Nanobody replacements against an HxlR family regulator

The target was an HxlR family transcriptional regulator from Sphingobacterium sp. Ag1, possibly just one domain of it.

Target sequence: MVSDFLFVLNGKWKLPILISLRFENKRFSEISKSIPGITERMLSKELRFLELNNLIKRTIYGNYPVRIEYEITEHGKTLDLVLLELKKWAQKHGEILFDSDC

Starting nanobody, numbered sequentially along the chain: QVKLQESGGGLVQPGESLTLSCAVSVRSESISFMGWYRQAPGKQREMVASIDDYGTIKYLDSVKGRFTVSRDNTKNTVKLQMNSLKPEDTAIYYCNALVMEGGENIDYWGQGTQVTVSS

Co-folded model of the target and the binder:
């Protein structure tokens, strides 16, 4: 259902996070820095939500050095064209409405 | 300053048990992952047991059923109960923690504690 899909991607942060991961940001700090205004607490919550919905995965690489990385799943990648077109539309929309501060 | 301190290593006979303990000096910062690693002479460091902030526990296949990892979040301590020790478990055992500091997971390591199981 399209409505179920939109429910999973609703809110302020989920789409920016997915877009950030498509620009090869992998670590928590990289994702956080790419999204103005997101807090550490909110990013942690949203990453967990996206993981539970199988749109991203968290991998702990146990080799030295130990690190945590996030990436889009194969299921999440099925959104690639949708995310790209949304980003393009949002950029054009923002340019049109920039002086009105939507 | 984050510091990790291992304790509990030593020399034992095959079939005996040891408990390793690692204290992590953080206040209330999030510890995203804690693990026990070991390195035998001439071998690469390998993960033995781990527990993350979701509660997921993993073990090296050769220690499953013999080793148990546990975490005490109130004391920021991770323990490794090692039962039925074998000579092949001889190694330096290292504690590792990933600590979330300022939005970044930073890995910290202890100095290591020797475990020797006589043959």
């Amino acid at each position: 259902m399209v409505s179920d899909f939109l429910f999973v991607l609703n809110g302020k942060w989920k789409l920016p996070i997915l877009i950030s991961l498509r620009f090869e940001n992998k670590r928590f700090s990289e994702i956080s820095k790419s999204i103005p205004g997101i807090t550490e607490r909110m990013l942690s919550k949203e990453l967990r939500f996206l993981e539970l919905n199988n749109l991203i995965k968290r991998t702990i690489y146990g080799n030295y050095p130990v690190r945590i990385e996030y990436e889009i799943t194969e299921h999440g990648k099925t959104l690639d064209l949708v995310l790209l077109e949304l980003k393009k539309w949002a950029q054009k929309h923002g340019e049109i409405l920039f002086d009105s501060d939507c | 300053q984050v510091k990790l301190q291992e304790s509990g290593g030593g020399l034992v006979q095959p079939g005996e048990s040891l408990t390793l303990s690692c204290a992590v000096s953080v206040r209330s910062e999030s510890i995203s992952f804690m693990g026990w690693y070991r390195q035998a002479p001439g071998k690469q460091r390998e993960m033995v047991a781990s527990i993350d902030d979701y509660g997921t526990i993993k073990y090296l296949d050769s220690v499953k059923g013999r080793f148990t990892v546990s975490r005490d979040n109130t004391k920021n301590t991770v323990k490794l109960q090692m039962n039925s020790l074998k000579p092949e478990d001889t190694a330096i055992y290292y504690c590792n923690a990933l600590v979330m500091e300022g939005g970044e997971n930073i890995d910290y390591w202890g100095q290591g504690t020797q475990v020797t199981v006589s043959s």

All structures, and every judgment that binding rose, fell or held, came from computation rather than measurement.

1. With tyrosine in place of the nanobody's Phe33, predicted affinity stayed about level with the parent, here the starting design. Both rings in CDR1 rested against the target's Ile60 and Val66, and the hydroxyl added no contact. The parent was kept.

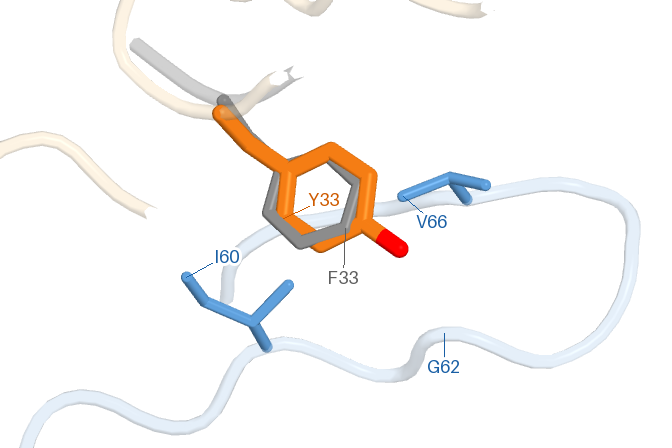
Tyrosine in place of Phe33 near target Ile60 and Val66, with the old side chain gray, the new one orange and target residues blue. Each close-up shows one of several predicted models, with close polar atoms joined by dashes; only those that persist from model to model count as bonds in the text.

2. For tryptophan in place of Asp53 and aspartate in place of Tyr54, the predicted change in binding was a large decrease. In the parent's CDR2, Asp53 formed a salt bridge with the target's Arg58, while Tyr54 lay against target Arg48, Glu51 and Arg58 and hydrogen-bonded to Glu51. The variant could not be placed reliably, and neither replacement could be blamed alone.

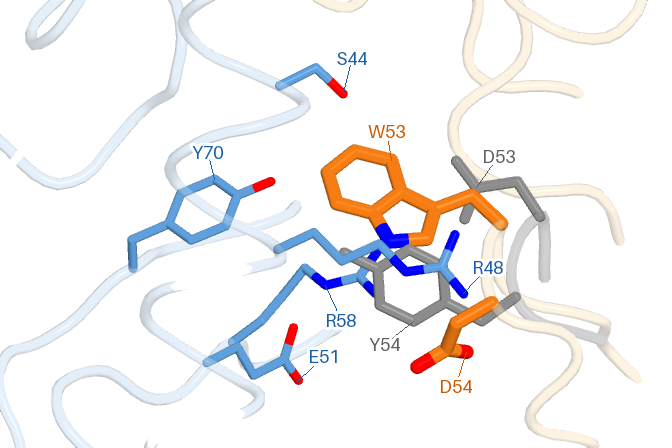
Tryptophan at 53 and aspartate at 54, with target Arg48, Glu51 and Arg58.

3. I'd call aspartate in place of Tyr54, with phenylalanine in place of Asp107, a heavy loser for predicted binding. Asp107 in CDR3 had only grazed the target's Pro65 and Val66. No dependable binding mode emerged, and losing the well-connected Tyr54 was my main suspect.

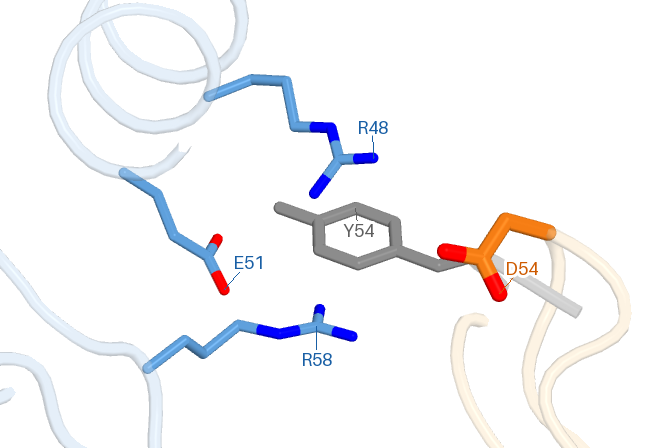
Aspartate at 54, overlaid on the parent's pose, with target Arg48, Glu51 and Arg58.

4. With glutamate in place of Tyr54 as the only replacement, modelled affinity sank far below the parent. Its placement was uncertain, but glutamate plausibly cost the ring's packing while bringing negative charge near the target's Glu51.

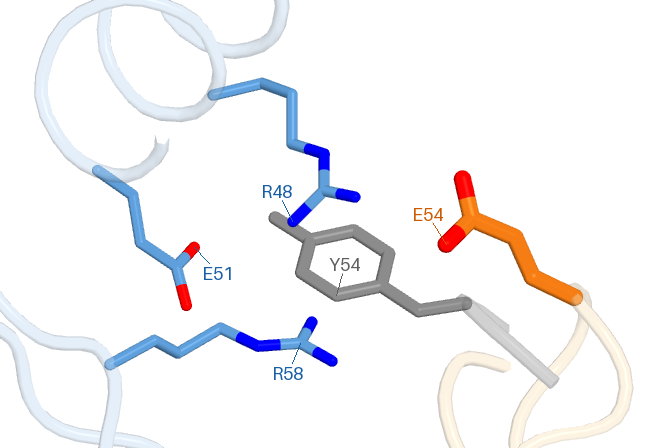
Glutamate at 54, overlaid on the parent's pose, with target Arg48, Glu51 and Arg58.

5. Serine in place of Asp52 and arginine in place of Leu98 gave a steep decrease in computed binding. Asp52 had paired with the target's Arg58 and touched its Ile60, and Leu98 in CDR3 had nestled against target Val66, Arg67 and Ile68. No reliable complex emerged. Either the missing salt bridge or a charge on that largely hydrophobic patch could have been responsible.

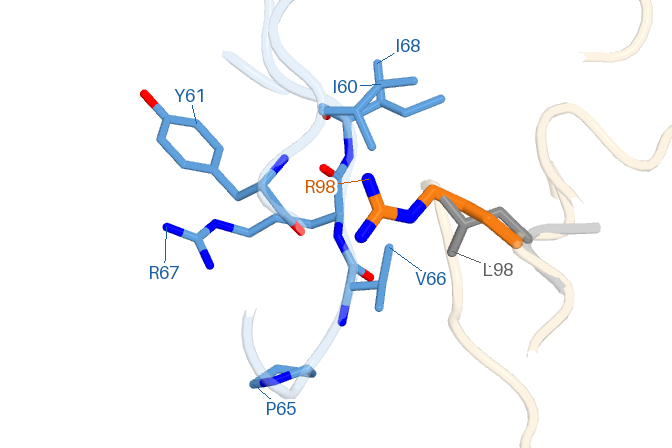
Arginine at 98, overlaid on the parent's pose, with target Val66, Arg67 and Ile68.

6. I'd rate tryptophan in place of Tyr54, with proline in place of Leu98, a big loser for predicted binding. The variant's position on the target was unresolved. Tryptophan lacks tyrosine's hydroxyl, and proline constrains the backbone and has less reach than leucine, so either could have hurt.

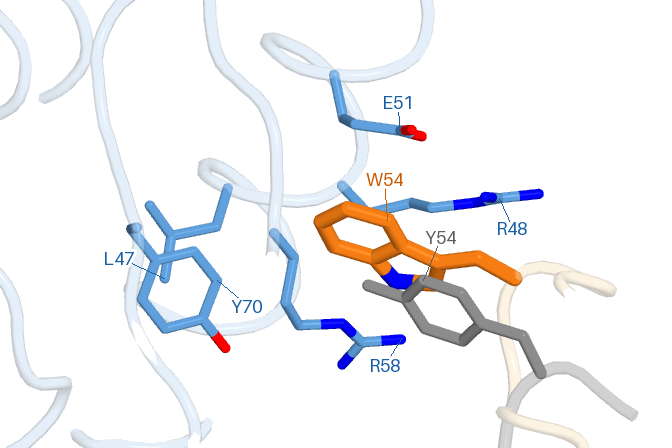
Tryptophan at 54, with target Arg48, Glu51 and Arg58.

7. With valine in place of Ser32, expected affinity dropped below the parent. This CDR1 serine had only brushed the target's Ile68, and the variant had no trustworthy placement, so the contacts did not explain the loss.

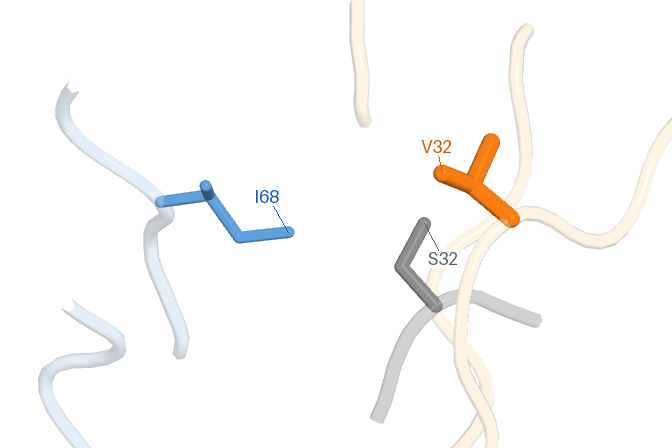
Valine at 32, with target Ile68.

8. Arginine in place of Gly102 produced essentially no change in predicted binding. Both residues, in CDR3, merely skimmed the target's Glu40, and the opposite charges formed no salt bridge. The starting design remained the parent.

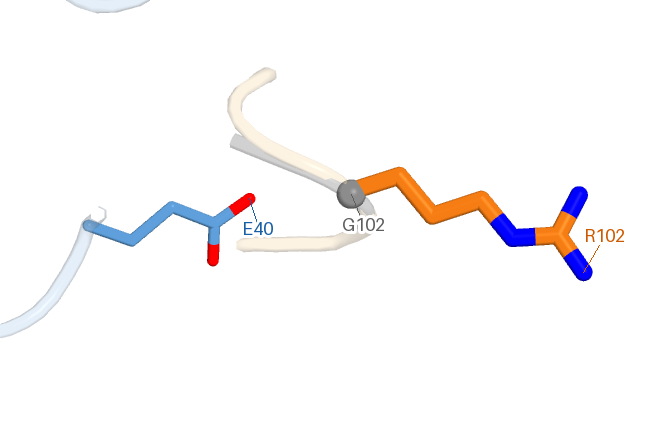
Arginine at 102, with target Glu40.

9. I'd call lysine in place of Ser32, with aspartate in place of Glu104, a winner for predicted binding. Lys32 settled against the target's Ile68, which serine had hardly reached. Glu104 had simply leaned on target Ser29, whereas the shorter Asp104 also hydrogen-bonded to it and formed a salt bridge with target Arg27. The nanobody lost Tyr37's contact with target Val66 and Gly103's backbone hydrogen bond to target Ser29. Both replacements entered the new parent, their separate contributions unknown.

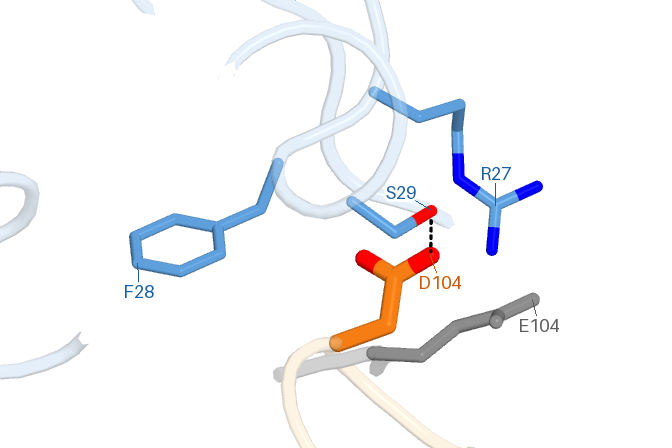
Aspartate at 104, with target Arg27, Phe28 and Ser29.

10. With phenylalanine in place of Met100, modelled affinity rose above the parent. Both side chains met the target's Phe28 and Glu40, but a rigid ring may have fitted the aromatic neighbor better than flexible methionine. The nanobody's Tyr37 regained target Val66, and Asp104 added a hydrogen bond to the target's Ser29 backbone. Phe100 was carried forward.

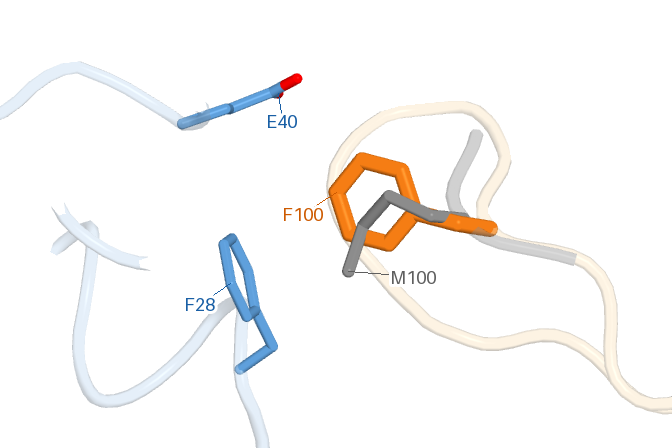
Phenylalanine at 100, with target Phe28 and Glu40.

11. For phenylalanine in place of both Tyr54 and Leu98, the computed change in binding was a large decrease. No convincing complex was found. The pair removed the hydroxyl available to the target's Glu51 and put a bulkier group by its Val66 and Ile68, and both may have mattered.

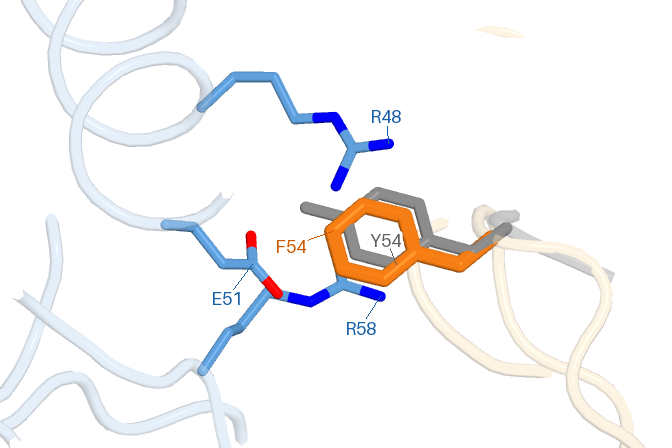
Phenylalanine at 54, overlaid on the parent's pose, with target Arg48, Glu51 and Arg58.

12. I'd count leucine in place of both Tyr54 and Phe100 a heavy loser for predicted binding. Leu100 kept the same partners, but Leu54 reached only the target's Arg48, giving up Glu51 and Arg58. The nanobody's Asp52 also slipped off target Ile60 and Asp104 stopped resting against target Arg27, although Gly103 gained a backbone hydrogen bond to target Glu40. The contacts pointed toward position 54 without isolating it.

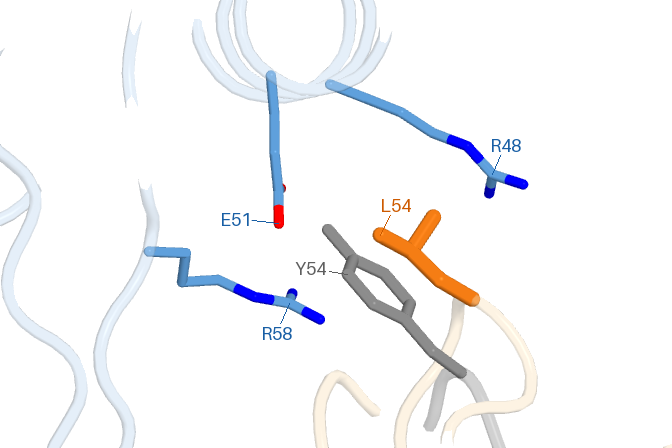
Leucine at 54, with target Arg48, Glu51 and Arg58.

13. With tyrosine in place of Leu98, predicted affinity fell far below the parent. Tyr98 kept the target's Val66 and Ile68, lost its Arg67 and hydrogen-bonded to its Arg27. The nanobody's Arg45 and Asn105 gained contacts, but Lys32, Asn96 and Asp104 lost their packing against target Ile68, Val66 and Arg27, respectively. I inferred that the larger ring disturbed its neighbors.

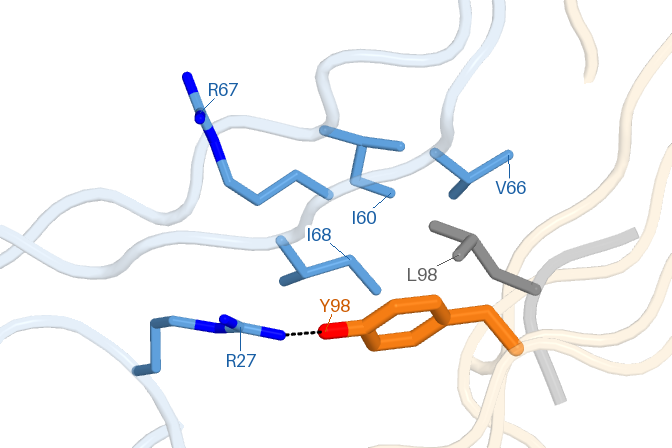
Tyrosine at 98, with target Arg27, Val66, Arg67 and Ile68.

14. Isoleucine in place of Phe33 and tyrosine in place of Asp104 brought a sharp decrease in computed binding. Phe33 had covered the target's Ile60 and Val66. Asp104 had held a salt bridge to target Arg27 and hydrogen bonds to Ser29 and the Phe28 and Ser29 backbone, a network tyrosine was unlikely to reproduce. The variant's placement was unreliable, and the blame could not be divided.

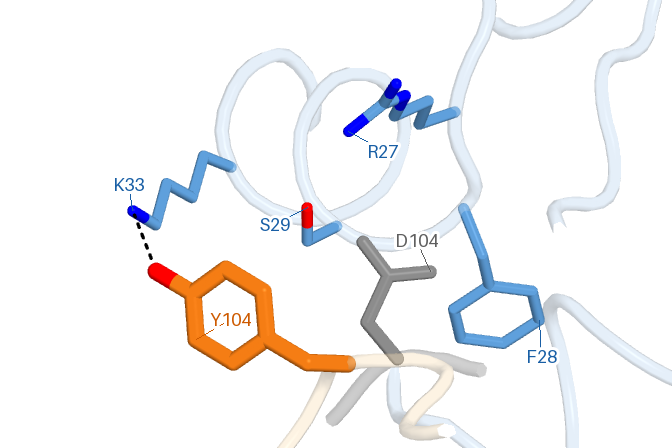
Tyrosine at 104, with target Arg27, Phe28 and Ser29.

15. I'd call arginine in place of Gly102, now on the updated parent, neutral for predicted binding. Glycine had no steady contact, and arginine only glanced off the target's Glu40. The nanobody's Gly103 gained a backbone hydrogen bond to that glutamate without evident benefit, and the parent stood.

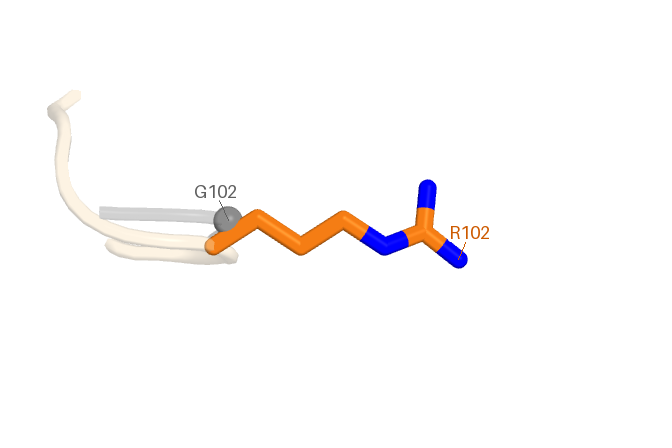
Arginine at 102, with no target residue near enough to draw.

16. With tyrosine in place of Phe33 and serine in place of Asp107, expected affinity climbed above the parent. Position 33 still met the target's Ile60 and Val66, and position 107 its Val66, so the contacts did not explain the gain. Tyr33 had been neutral in round 1, hinting that removing a charge beside valine helped, but Ser107 was never tested alone. Both were carried forward.

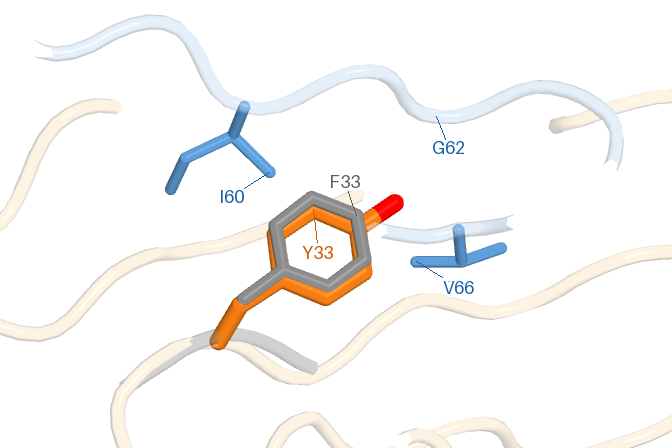
Tyrosine at 33, with target Ile60, Gly62 and Val66.

17. For aspartate in place of Gly103 and threonine in place of Ser107, the predicted change in binding was a large decrease. Gly103 had lightly touched the target's Phe28, Ser29 and Glu40, while Asp103 pressed on Ser29 and formed a salt bridge with target Lys33. However, Thr107 scarcely reached target Val66, Asp104 lost its hydrogen bond to the target's Phe28 backbone, and Asn105 left target Ile68. Either replacement may have distorted CDR3.

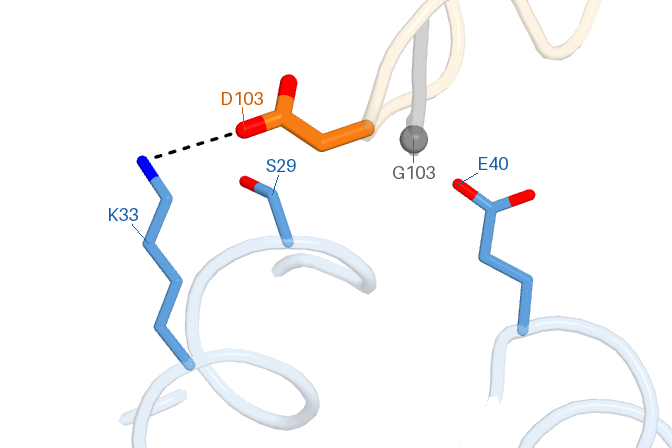
Aspartate at 103, with target Ser29, Lys33 and Glu40.

18. I'd call phenylalanine in place of Tyr54 a loser for predicted binding. The ring still lay against the target's Arg48 and Arg58, but all contact with Glu51 disappeared, including the hydrogen bond. Since only the hydroxyl was removed, this suggested that it contributed in its own right.

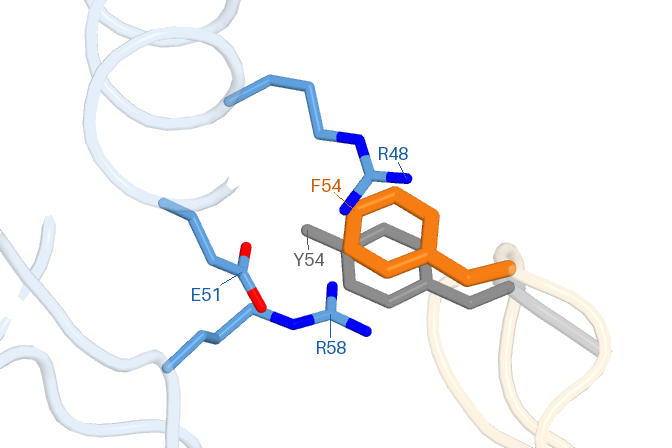
Phenylalanine at 54, with target Arg48, Glu51 and Arg58.

The best design came from round 16 and carried Lys32, Tyr33, Phe100, Asp104 and Ser107. Its predicted binding was far better than the starting design's, with moderate confidence in the modelled interface.

Final sequence: QVKLQESGGGLVQPGESLTLSCAVSVRSESIKYMGWYRQAPGKQREMVASIDDYGTIKYLDSVKGRFTVSRDNTKNTVKLQMNSLKPEDTAIYYCNALVFEGGDNISYWGQGTQVTVSS

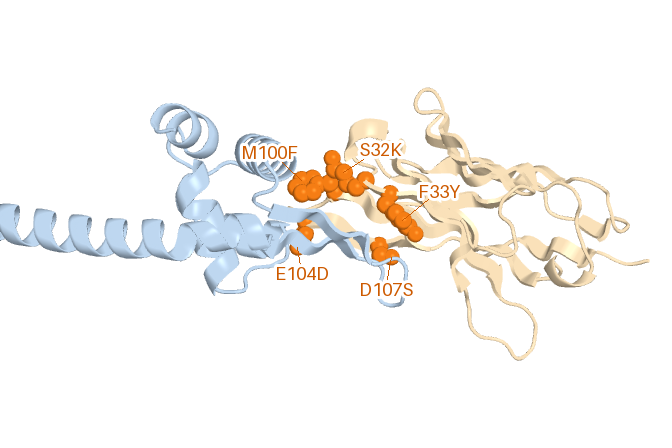
The final complex, with the target pale blue, the nanobody pale orange and side chains differing from the start as orange spheres.

Overall, the predictions favored tyrosine at nanobody position 54, with its ring against the target's Arg48 and Arg58 and its hydroxyl on Glu51. Beside it, the nanobody's Asp52 and Asp53 paired with that same Arg58, though neither was tested alone.

Over the target's Ile60, Val66 and Ile68, they favored an aromatic residue at 33 and leucine at 98, supported by the unchanged framework residues Tyr37 and Trp109. Around target Arg27, Phe28 and Ser29, they favored phenylalanine at 100 and a short acid at 104. That aspartate, lysine at 32 and small, uncharged serine at 107 each succeeded only as part of a pair.

The predictions argued against replacing the nanobody's Tyr54 or Leu98, against valine at 32, and against combining Asp103 with Thr107, while arginine at 102 offered nothing. They also disfavored gaining a salt bridge or hydrogen bond at the expense of the surrounding CDR3 contacts.